# Mutating an antibody Fv against an MGMT family protein

The target was an MGMT family protein from Bacteria candidate phyla: MQNEPSALKKFAPDVFEYLTTIPKGKVTTYGQIARDLFLSTPRLVGKILHQNPDSSQFPCHRVVFSDGRLAPGYAFGGAKVQEQKLRAEGVIFKKNKVDLSKCLF

The starting Fv, numbered sequentially along each chain, was: VH: QVELVQSGAEVKKPGESLKISCKGSGYSSKNSHIGWVRQAPGKGLEWMGEIDIEFGDAEYSPSFQGQVTISADKSISTAYLQWSSLKASDTAMYYCARLSIEHFGLEYWGQGTLVTVSS VL: DIALTQPASVSGSPGQSITISCTGTSSDVGEGNVVSWYQQHPGKAPKLMIYEVSKRPSGVSNRFSGSKSGNTASLTISGLQAEDEADYYCSSYLISDNYDVFGGGTKLTVL

Backbone model:
Amino acid sequence: MQNEPSALKKFAPDVFEYLTTIPKGKVTTYGQIARDLFLSTPRLVGKILHQNPDSSQFPCHRVVFSDGRLAPGYAFGGAKVQEQKLRAEGVIFKKNKVDLSKCLF
Amino acid sequence: QVELVQSGAEVKKPGESLKISCKGSGYSSKNSHIGWVRQAPGKGLEWMGEIDIEFGDAEYSPSFQGQVTISADKSISTAYLQWSSLKASDTAMYYCARLSIEHFGLEYWGQGTLVTVSS
Amino acid sequence: DIALTQPASVSGSPGQSITISCTGTSSDVGEGNVVSWYQQHPGKAPKLMIYEVSKRPSGVSNRFSGSKSGNTASLTISGLQAEDEADYYCSSYLISDNYDVFGGGTKLTVL
């Protein structure tokens, strides 16, 4: 008998596969993933990304908020580590936010 | 167009059970993620938890885990908040709200259900 | 218990600007947690005014703006009007924990 959330189990593979399509130097948003995958809320995307088993295979660091802010709950070291990863990939920042006009996938 | 209609006010005694409802319309049940918010008289808002109507997945804030049951009936696009044994401290206004499909905010709110628990 | 701290009340005159603060810790506001602001008139349900720190939903006046610095989020209302008199609540959605934390609320009086 399954005792896991049904929505999370159903959609996690789709979200992780989606992440693999985001190239280095680009980002997307929680809302865009939810729209593209027809999910009920970007909160579900956040829950799924937090359970990422392998950040090298599934680049969840490339997901930001709709205004370019980084994820405070980034599972592999918080927003500071997420920023370091994005900058190393060539993502352009405006102050403390990703410049979505240049880097949105 | 999106509308959340909650069940009517309740007056109960301590120890009684209660189930209140939040019925949604103007959107697909597959896009129906409902949160519950408590507001005690003269007090602020408190997040209680949420449910995915389609899948029946309920989640609770730490303060309300084990204190209430959140459930749904997807065939009628309805979420429920339930107590097995009411306390006087459960006296409050209870709101349901639909989580946005686009962002993290609570975009649409029901009118509220006033629950009064007194002897 | 960690709650978001708001002033109990603020006041302003018509036409002025006012700012309501919402202060938390690095784990609820400071690390870029998702901050929203809600307006609640007496006897009414809350209405979302600001989401994701600074974004306005469709239909919300551009007189309402939001910002965040460190552990403090702020709601600024410019061109204050009588109908702005209400209670205002900040909230922070904690993505890693998947729940919201609300501030204690601020009563805005328009004099």

All structures and binding changes here were computed from predicted interfaces, not measured.

## Trial 1: heavy F55Q and light I95D

With heavy F55Q and light I95D, the Fv was predicted to bind far more weakly than the starting design, which remained the baseline. Heavy F55 in CDR-H2 had rested against target S6, A7, K10 and F11, and light I95 in CDR-L3 against target G46 and F65. The mutant could not be placed reliably. Making both hydrophobic side chains polar probably cost packing, but their effects could not be separated.

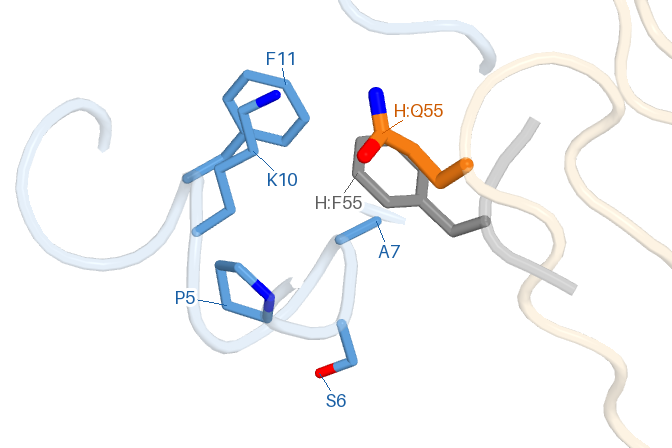
Heavy F55Q is shown with the old side chain in gray, the new one in orange, and target P5, S6, A7, K10 and F11 in blue. The close-ups each come from a single predicted structure, whose polar contacts are dashed; the description keeps to bonds found in a majority of the models.

## Trial 2: light D100T

Light D100T, in CDR-L3, was inferior by the score and was dropped. The aspartate had formed a salt bridge with target R43, whereas threonine offered a neutral hydrogen bond. Heavy E50 picked up a salt bridge to that arginine, but the backbones of heavy S100 and F104 lost their hydrogen bonds to target T41 and R43, respectively. The original charge pair may have helped seat the neighboring CDR-H3.

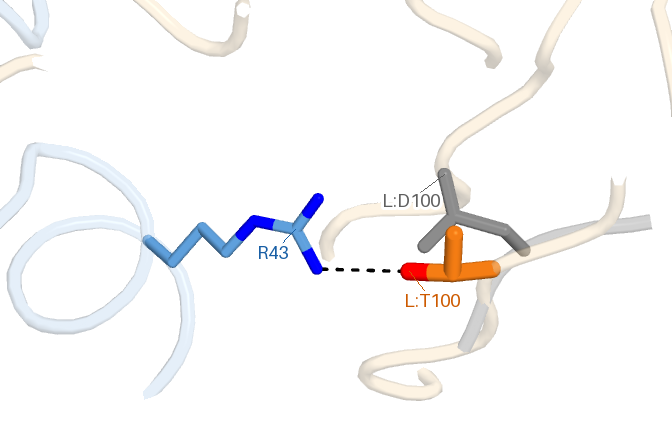
Light D100T is shown beside target R43.

## Trial 3: heavy D52L

Heavy D52L left predicted binding about the same, and the baseline stood. Both aspartate and leucine at this CDR-H2 position only grazed target A7 and S40, which may explain why trading a charge for a hydrophobic group mattered so little.

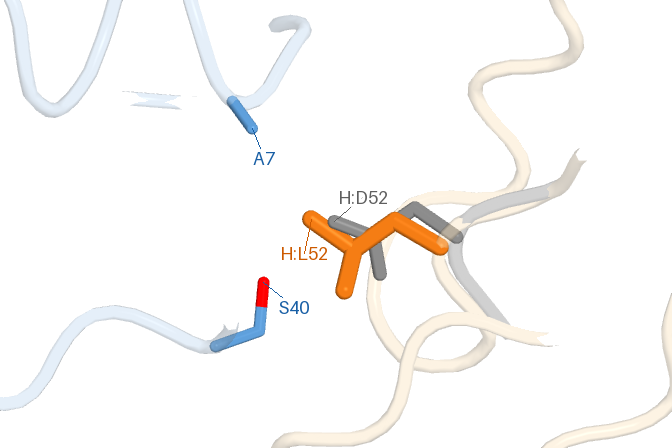
Heavy D52L appears with target A7 and S40.

## Trial 4: heavy K30S, heavy I101L and light E52Y

Combining heavy K30S, heavy I101L and light E52Y weakened predicted binding, so none was kept. Both heavy residues had been at the margin of the interface, near target S40. Light E52 in CDR-L2 had hydrogen-bonded to target S66 and, through its own backbone, to target R69, despite lying near the like-charged target D67. That made its replacement a plausible cause, but the mutant gave no dependable structure to inspect.

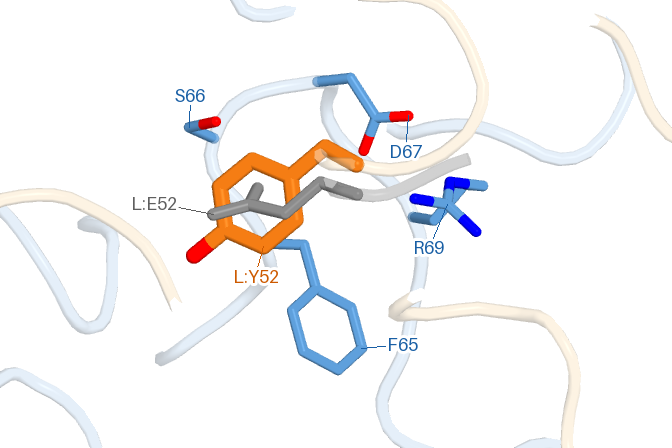
Light E52Y is drawn with target F65, S66, D67 and R69.

## Trial 5: heavy F104T, light G32L and light K55T

The variant carrying heavy F104T, light G32L and light K55T was far inferior by the score and was discarded. Heavy F104 in CDR-H3 had nestled among target Y30, P42, R43 and F65. Light K55 had leaned on target S66, while light G32 had hardly reached the target. The new binding arrangement was uncertain. Threonine is too small to fill a phenyl ring's space, a likely cost, although the light mutations may also have contributed.

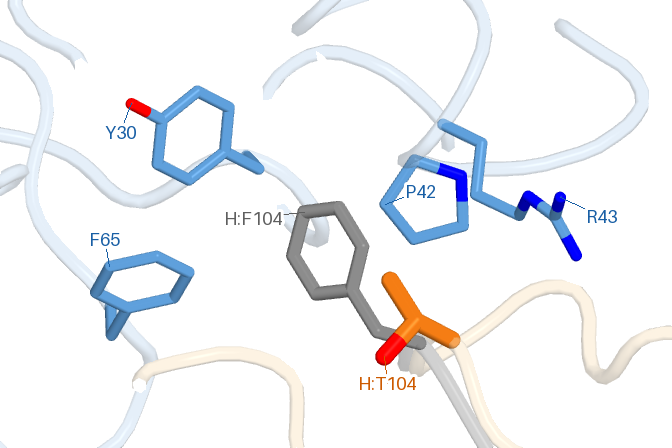
Heavy F104T is shown among target Y30, P42, R43 and F65.

## Trial 6: light K55H

Light K55H was predicted to bind more tightly and became the baseline. In CDR-L2, lysine had packed against target S66, and histidine lay against target D67 instead. The compact ring may have suited this target loop better than a long, flexible side chain. No new hydrogen bond or salt bridge accounted for the gain.

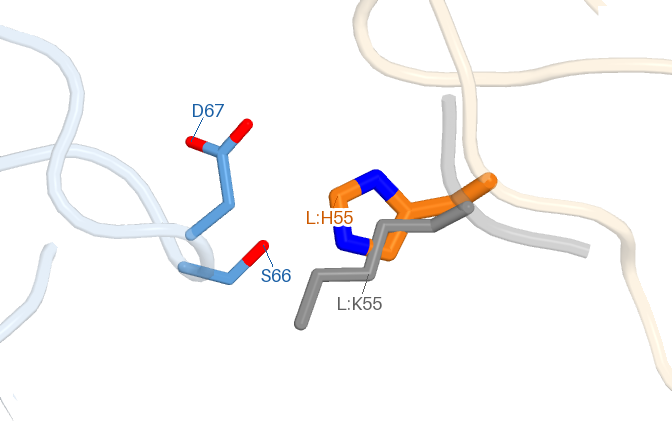
Light K55H appears beside target S66 and D67.

## Trial 7: light V34W

Light V34W, in CDR-L1, was inferior to the new baseline by the score and was not retained. Tryptophan kept valine's contact with target F65 and also reached target Y30. Elsewhere, heavy E50 gained a salt bridge to target K47, while light S96 lost its packing against target H50. The contacts did not clearly explain the decline, though the bulky ring may have shifted the fit.

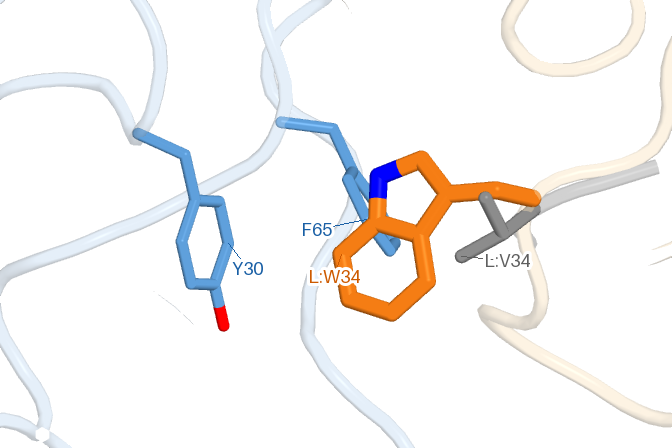
Light V34W is drawn with target Y30 and F65.

## Trial 8: heavy E102D, heavy F104Q and light H55N

Together, heavy E102D, heavy F104Q and light H55N gave weaker predicted binding, leaving the baseline in place. Heavy D102 formed a salt bridge with target R35, which the baseline's glutamate had only brushed. Heavy Q104 held on to target R43 but gave up target Y30, P42 and F65, and light N55 largely withdrew from target D67. The lost packing plausibly outweighed the new charge pair.

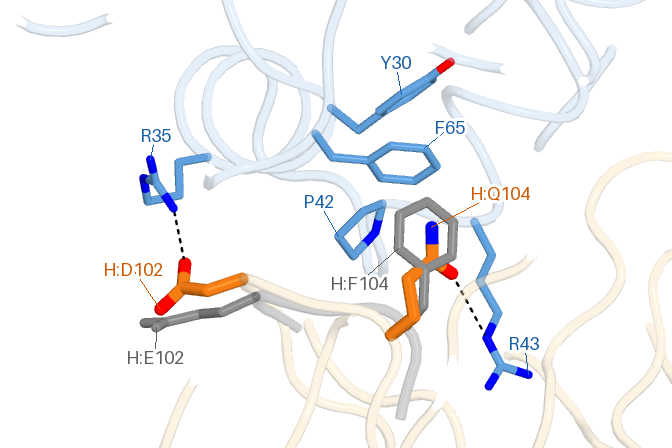
Heavy F104Q and E102D are shown with target Y30, R35, P42, R43 and F65.

## Trial 9: light E52S

The light E52S variant was expected to bind more weakly and was set aside. Serine still hydrogen-bonded to target S66, but the backbone bond to target R69 disappeared, as did the packing of light S96 on target H50. Heavy E102 gained a salt bridge with target R35. As trial 4 had also hinted, glutamate may have helped position CDR-L2.

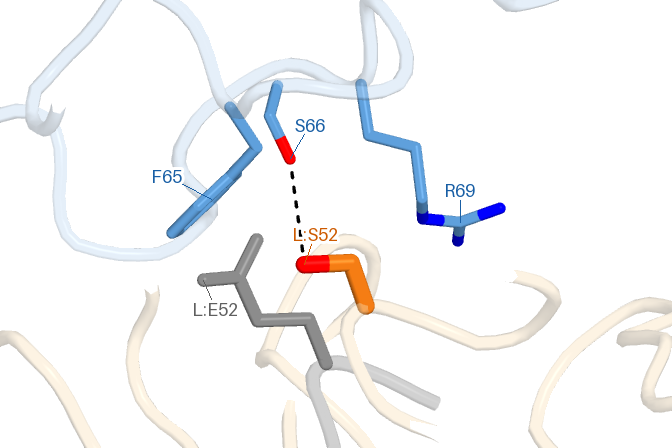
Light E52S appears with target F65, S66 and R69.

## Trial 10: heavy I101L

On its own, heavy I101L was level with the baseline by the score and was not adopted. Isoleucine in CDR-H3 had skimmed target A34, S40, T41 and P42, while leucine settled against target S40. This tolerance suggested that the decline in trial 4 had involved the other mutations.

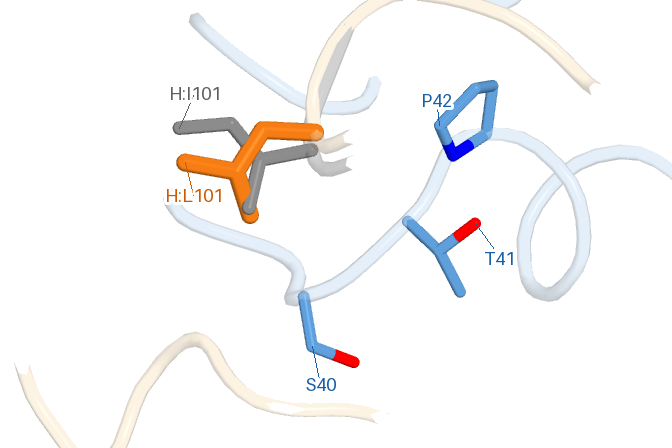
Heavy I101L is shown near target S40, T41 and P42.

## Trial 11: heavy D57W

Predicted binding weakened with heavy D57W, so the aspartate stayed. This CDR-H2 residue had packed against target P5 and S6 and hydrogen-bonded to the backbone of target S6 and A7. Tryptophan bonded to target S6 and spread across target A7, K10 and F11, but the original backbone bonds vanished and heavy F55 lost target A7. A small carboxylate probably suited the exposed backbone at the start of this helix better.

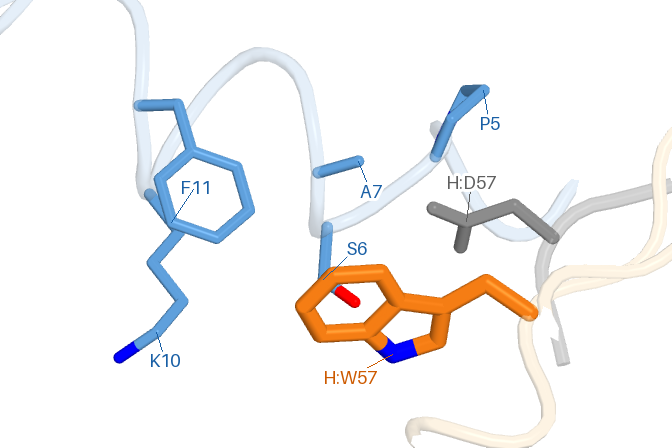
Heavy D57W is drawn with target P5, S6, A7, K10 and F11.

## Trial 12: heavy I101W, light G32F and light S96G

Heavy I101W, light G32F and light S96G were jointly inferior by the score and went no further. Heavy W101 packed on target S40, as leucine had, and light position 32 made no lasting contact before or after. Removing the light S96 side chain loosened contact with target H50 and may have made CDR-L3 more flexible, but no single cause was isolated.

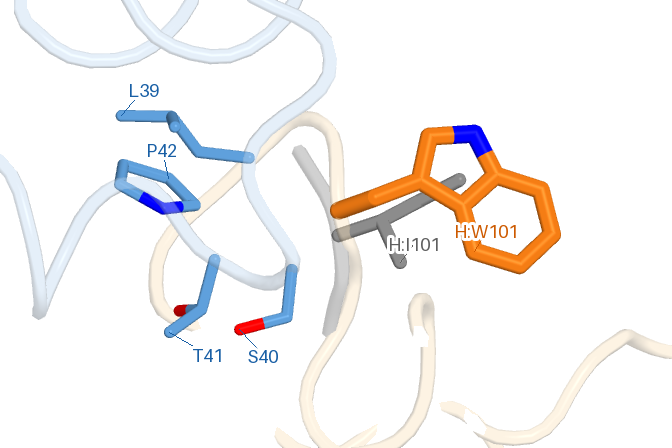
Heavy I101W appears beside target L39, S40, T41 and P42.

## Trial 13: light D28N, N33P and S96D

An Fv with light D28N, N33P and S96D was predicted to bind more weakly, and the baseline held. Light N33 in CDR-L1 had packed against target F65, R69 and P72 and hydrogen-bonded to target R69 and L70. Proline, which has no hydrogen-bond donor and constrains the backbone, kept only a glancing contact with target P72. That loss may have outweighed light D96's new hydrogen bond to target H50 and contact with target G73. Light position 28 stayed peripheral.

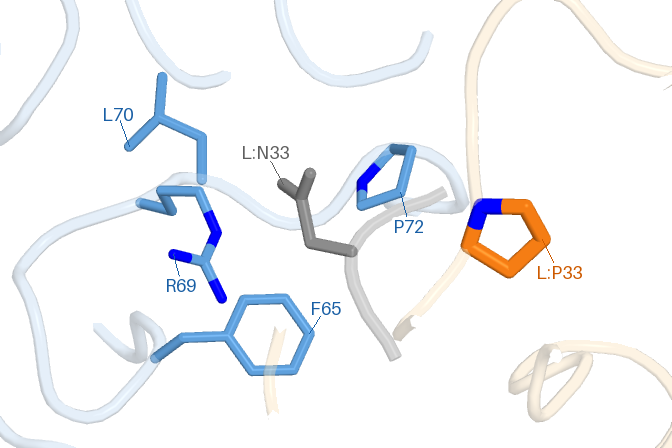
Light N33P is shown with target F65, R69, L70 and P72.

## Trial 14: heavy H33T and light G30Y

Heavy H33T with light G30Y was superior by the score, and both joined the baseline. In CDR-H1, threonine preserved histidine's hydrogen bond to target S40, while heavy L99 took over the packing against target T41. Heavy D52 also bonded to target S40, and heavy E59 packed against target K47. Light position 30 had no persistent target contact in either form. The smaller threonine may have let its neighbors settle closer, though an indirect effect of the tyrosine remained possible.

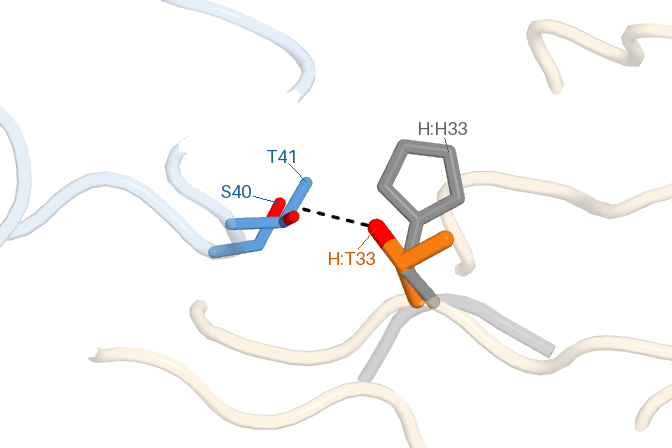
Heavy H33T is drawn beside target S40 and T41.

## Trial 15: heavy I101R, heavy E102S and light I95L

Adding heavy I101R, heavy E102S and light I95L tightened predicted binding, and all were carried forward. Heavy R101 packed against target S40, which isoleucine had only grazed. Heavy S102 hydrogen-bonded to target R35 where glutamate had simply rested against it. Light L95 lost target G46 but stayed hydrophobic against target F65. A better CDR-H3 fit was a reasonable explanation, but the gain belonged to the set.

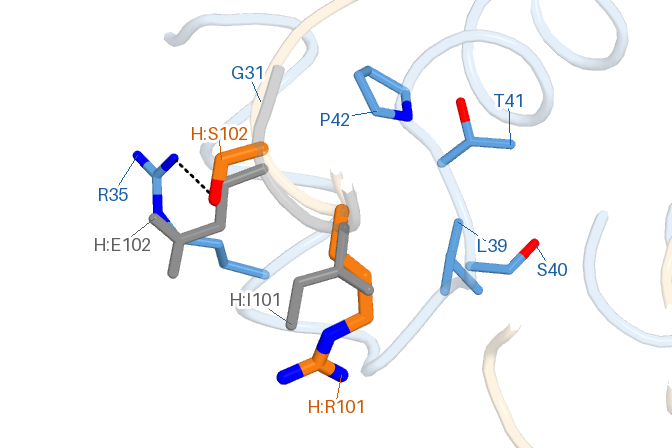
Heavy I101R and E102S appear with target G31, R35, L39, S40, T41 and P42.

## The resulting design

The best design carried heavy H33T, I101R and E102S with light G30Y, K55H and I95L: VH: QVELVQSGAEVKKPGESLKISCKGSGYSSKNSTIGWVRQAPGKGLEWMGEIDIEFGDAEYSPSFQGQVTISADKSISTAYLQWSSLKASDTAMYYCARLSRSHFGLEYWGQGTLVTVSS VL: DIALTQPASVSGSPGQSITISCTGTSSDVYEGNVVSWYQQHPGKAPKLMIYEVSHRPSGVSNRFSGSKSGNTASLTISGLQAEDEADYYCSSYLLSDNYDVFGGGTKLTVL

It was predicted to bind far more tightly than the starting Fv, and its interface was modelled with confidence.

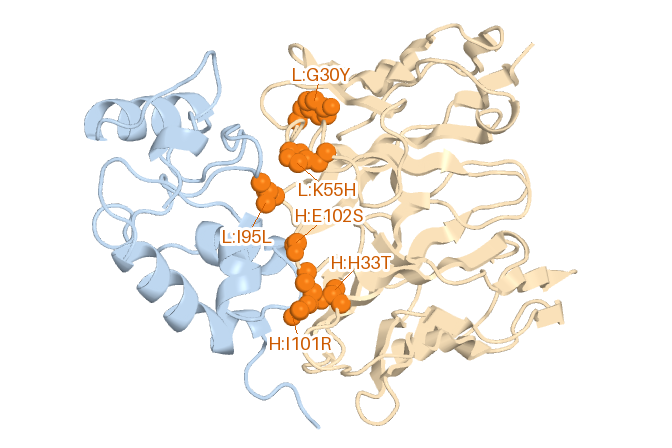
The whole final complex shows the target in pale blue, the Fv in pale orange and the mutated side chains as orange spheres.

## What the predictions favored

The predictions favored a hydrophobic center, with aromatic heavy F104 against target Y30, P42, R43 and F65, and aliphatic residues at light 34 and 95 against target F65. Acidic partners met the nearby positive charges: light D100 at target R43, heavy E59 at target K47, and heavy E50 at both.

Around that center, the preferred designs kept heavy F55 and D57 near target S6 and A7, and hydrogen-bonding light N33 and E52 along target S66 to L70. Histidine at light 55 was the only gain isolated to one mutation. Small hydroxyl side chains at heavy 33 and 102, facing target S40 and R35, and arginine at heavy 101 were favored within combinations.

The predictions argued against neutralizing light D100, shortening light E52, or placing tryptophan at light 34 or heavy 57, even though the larger rings reached more of the target. Less directly, the combined trials discouraged proline at light 33 and polar replacements for heavy F55, heavy F104 or light I95.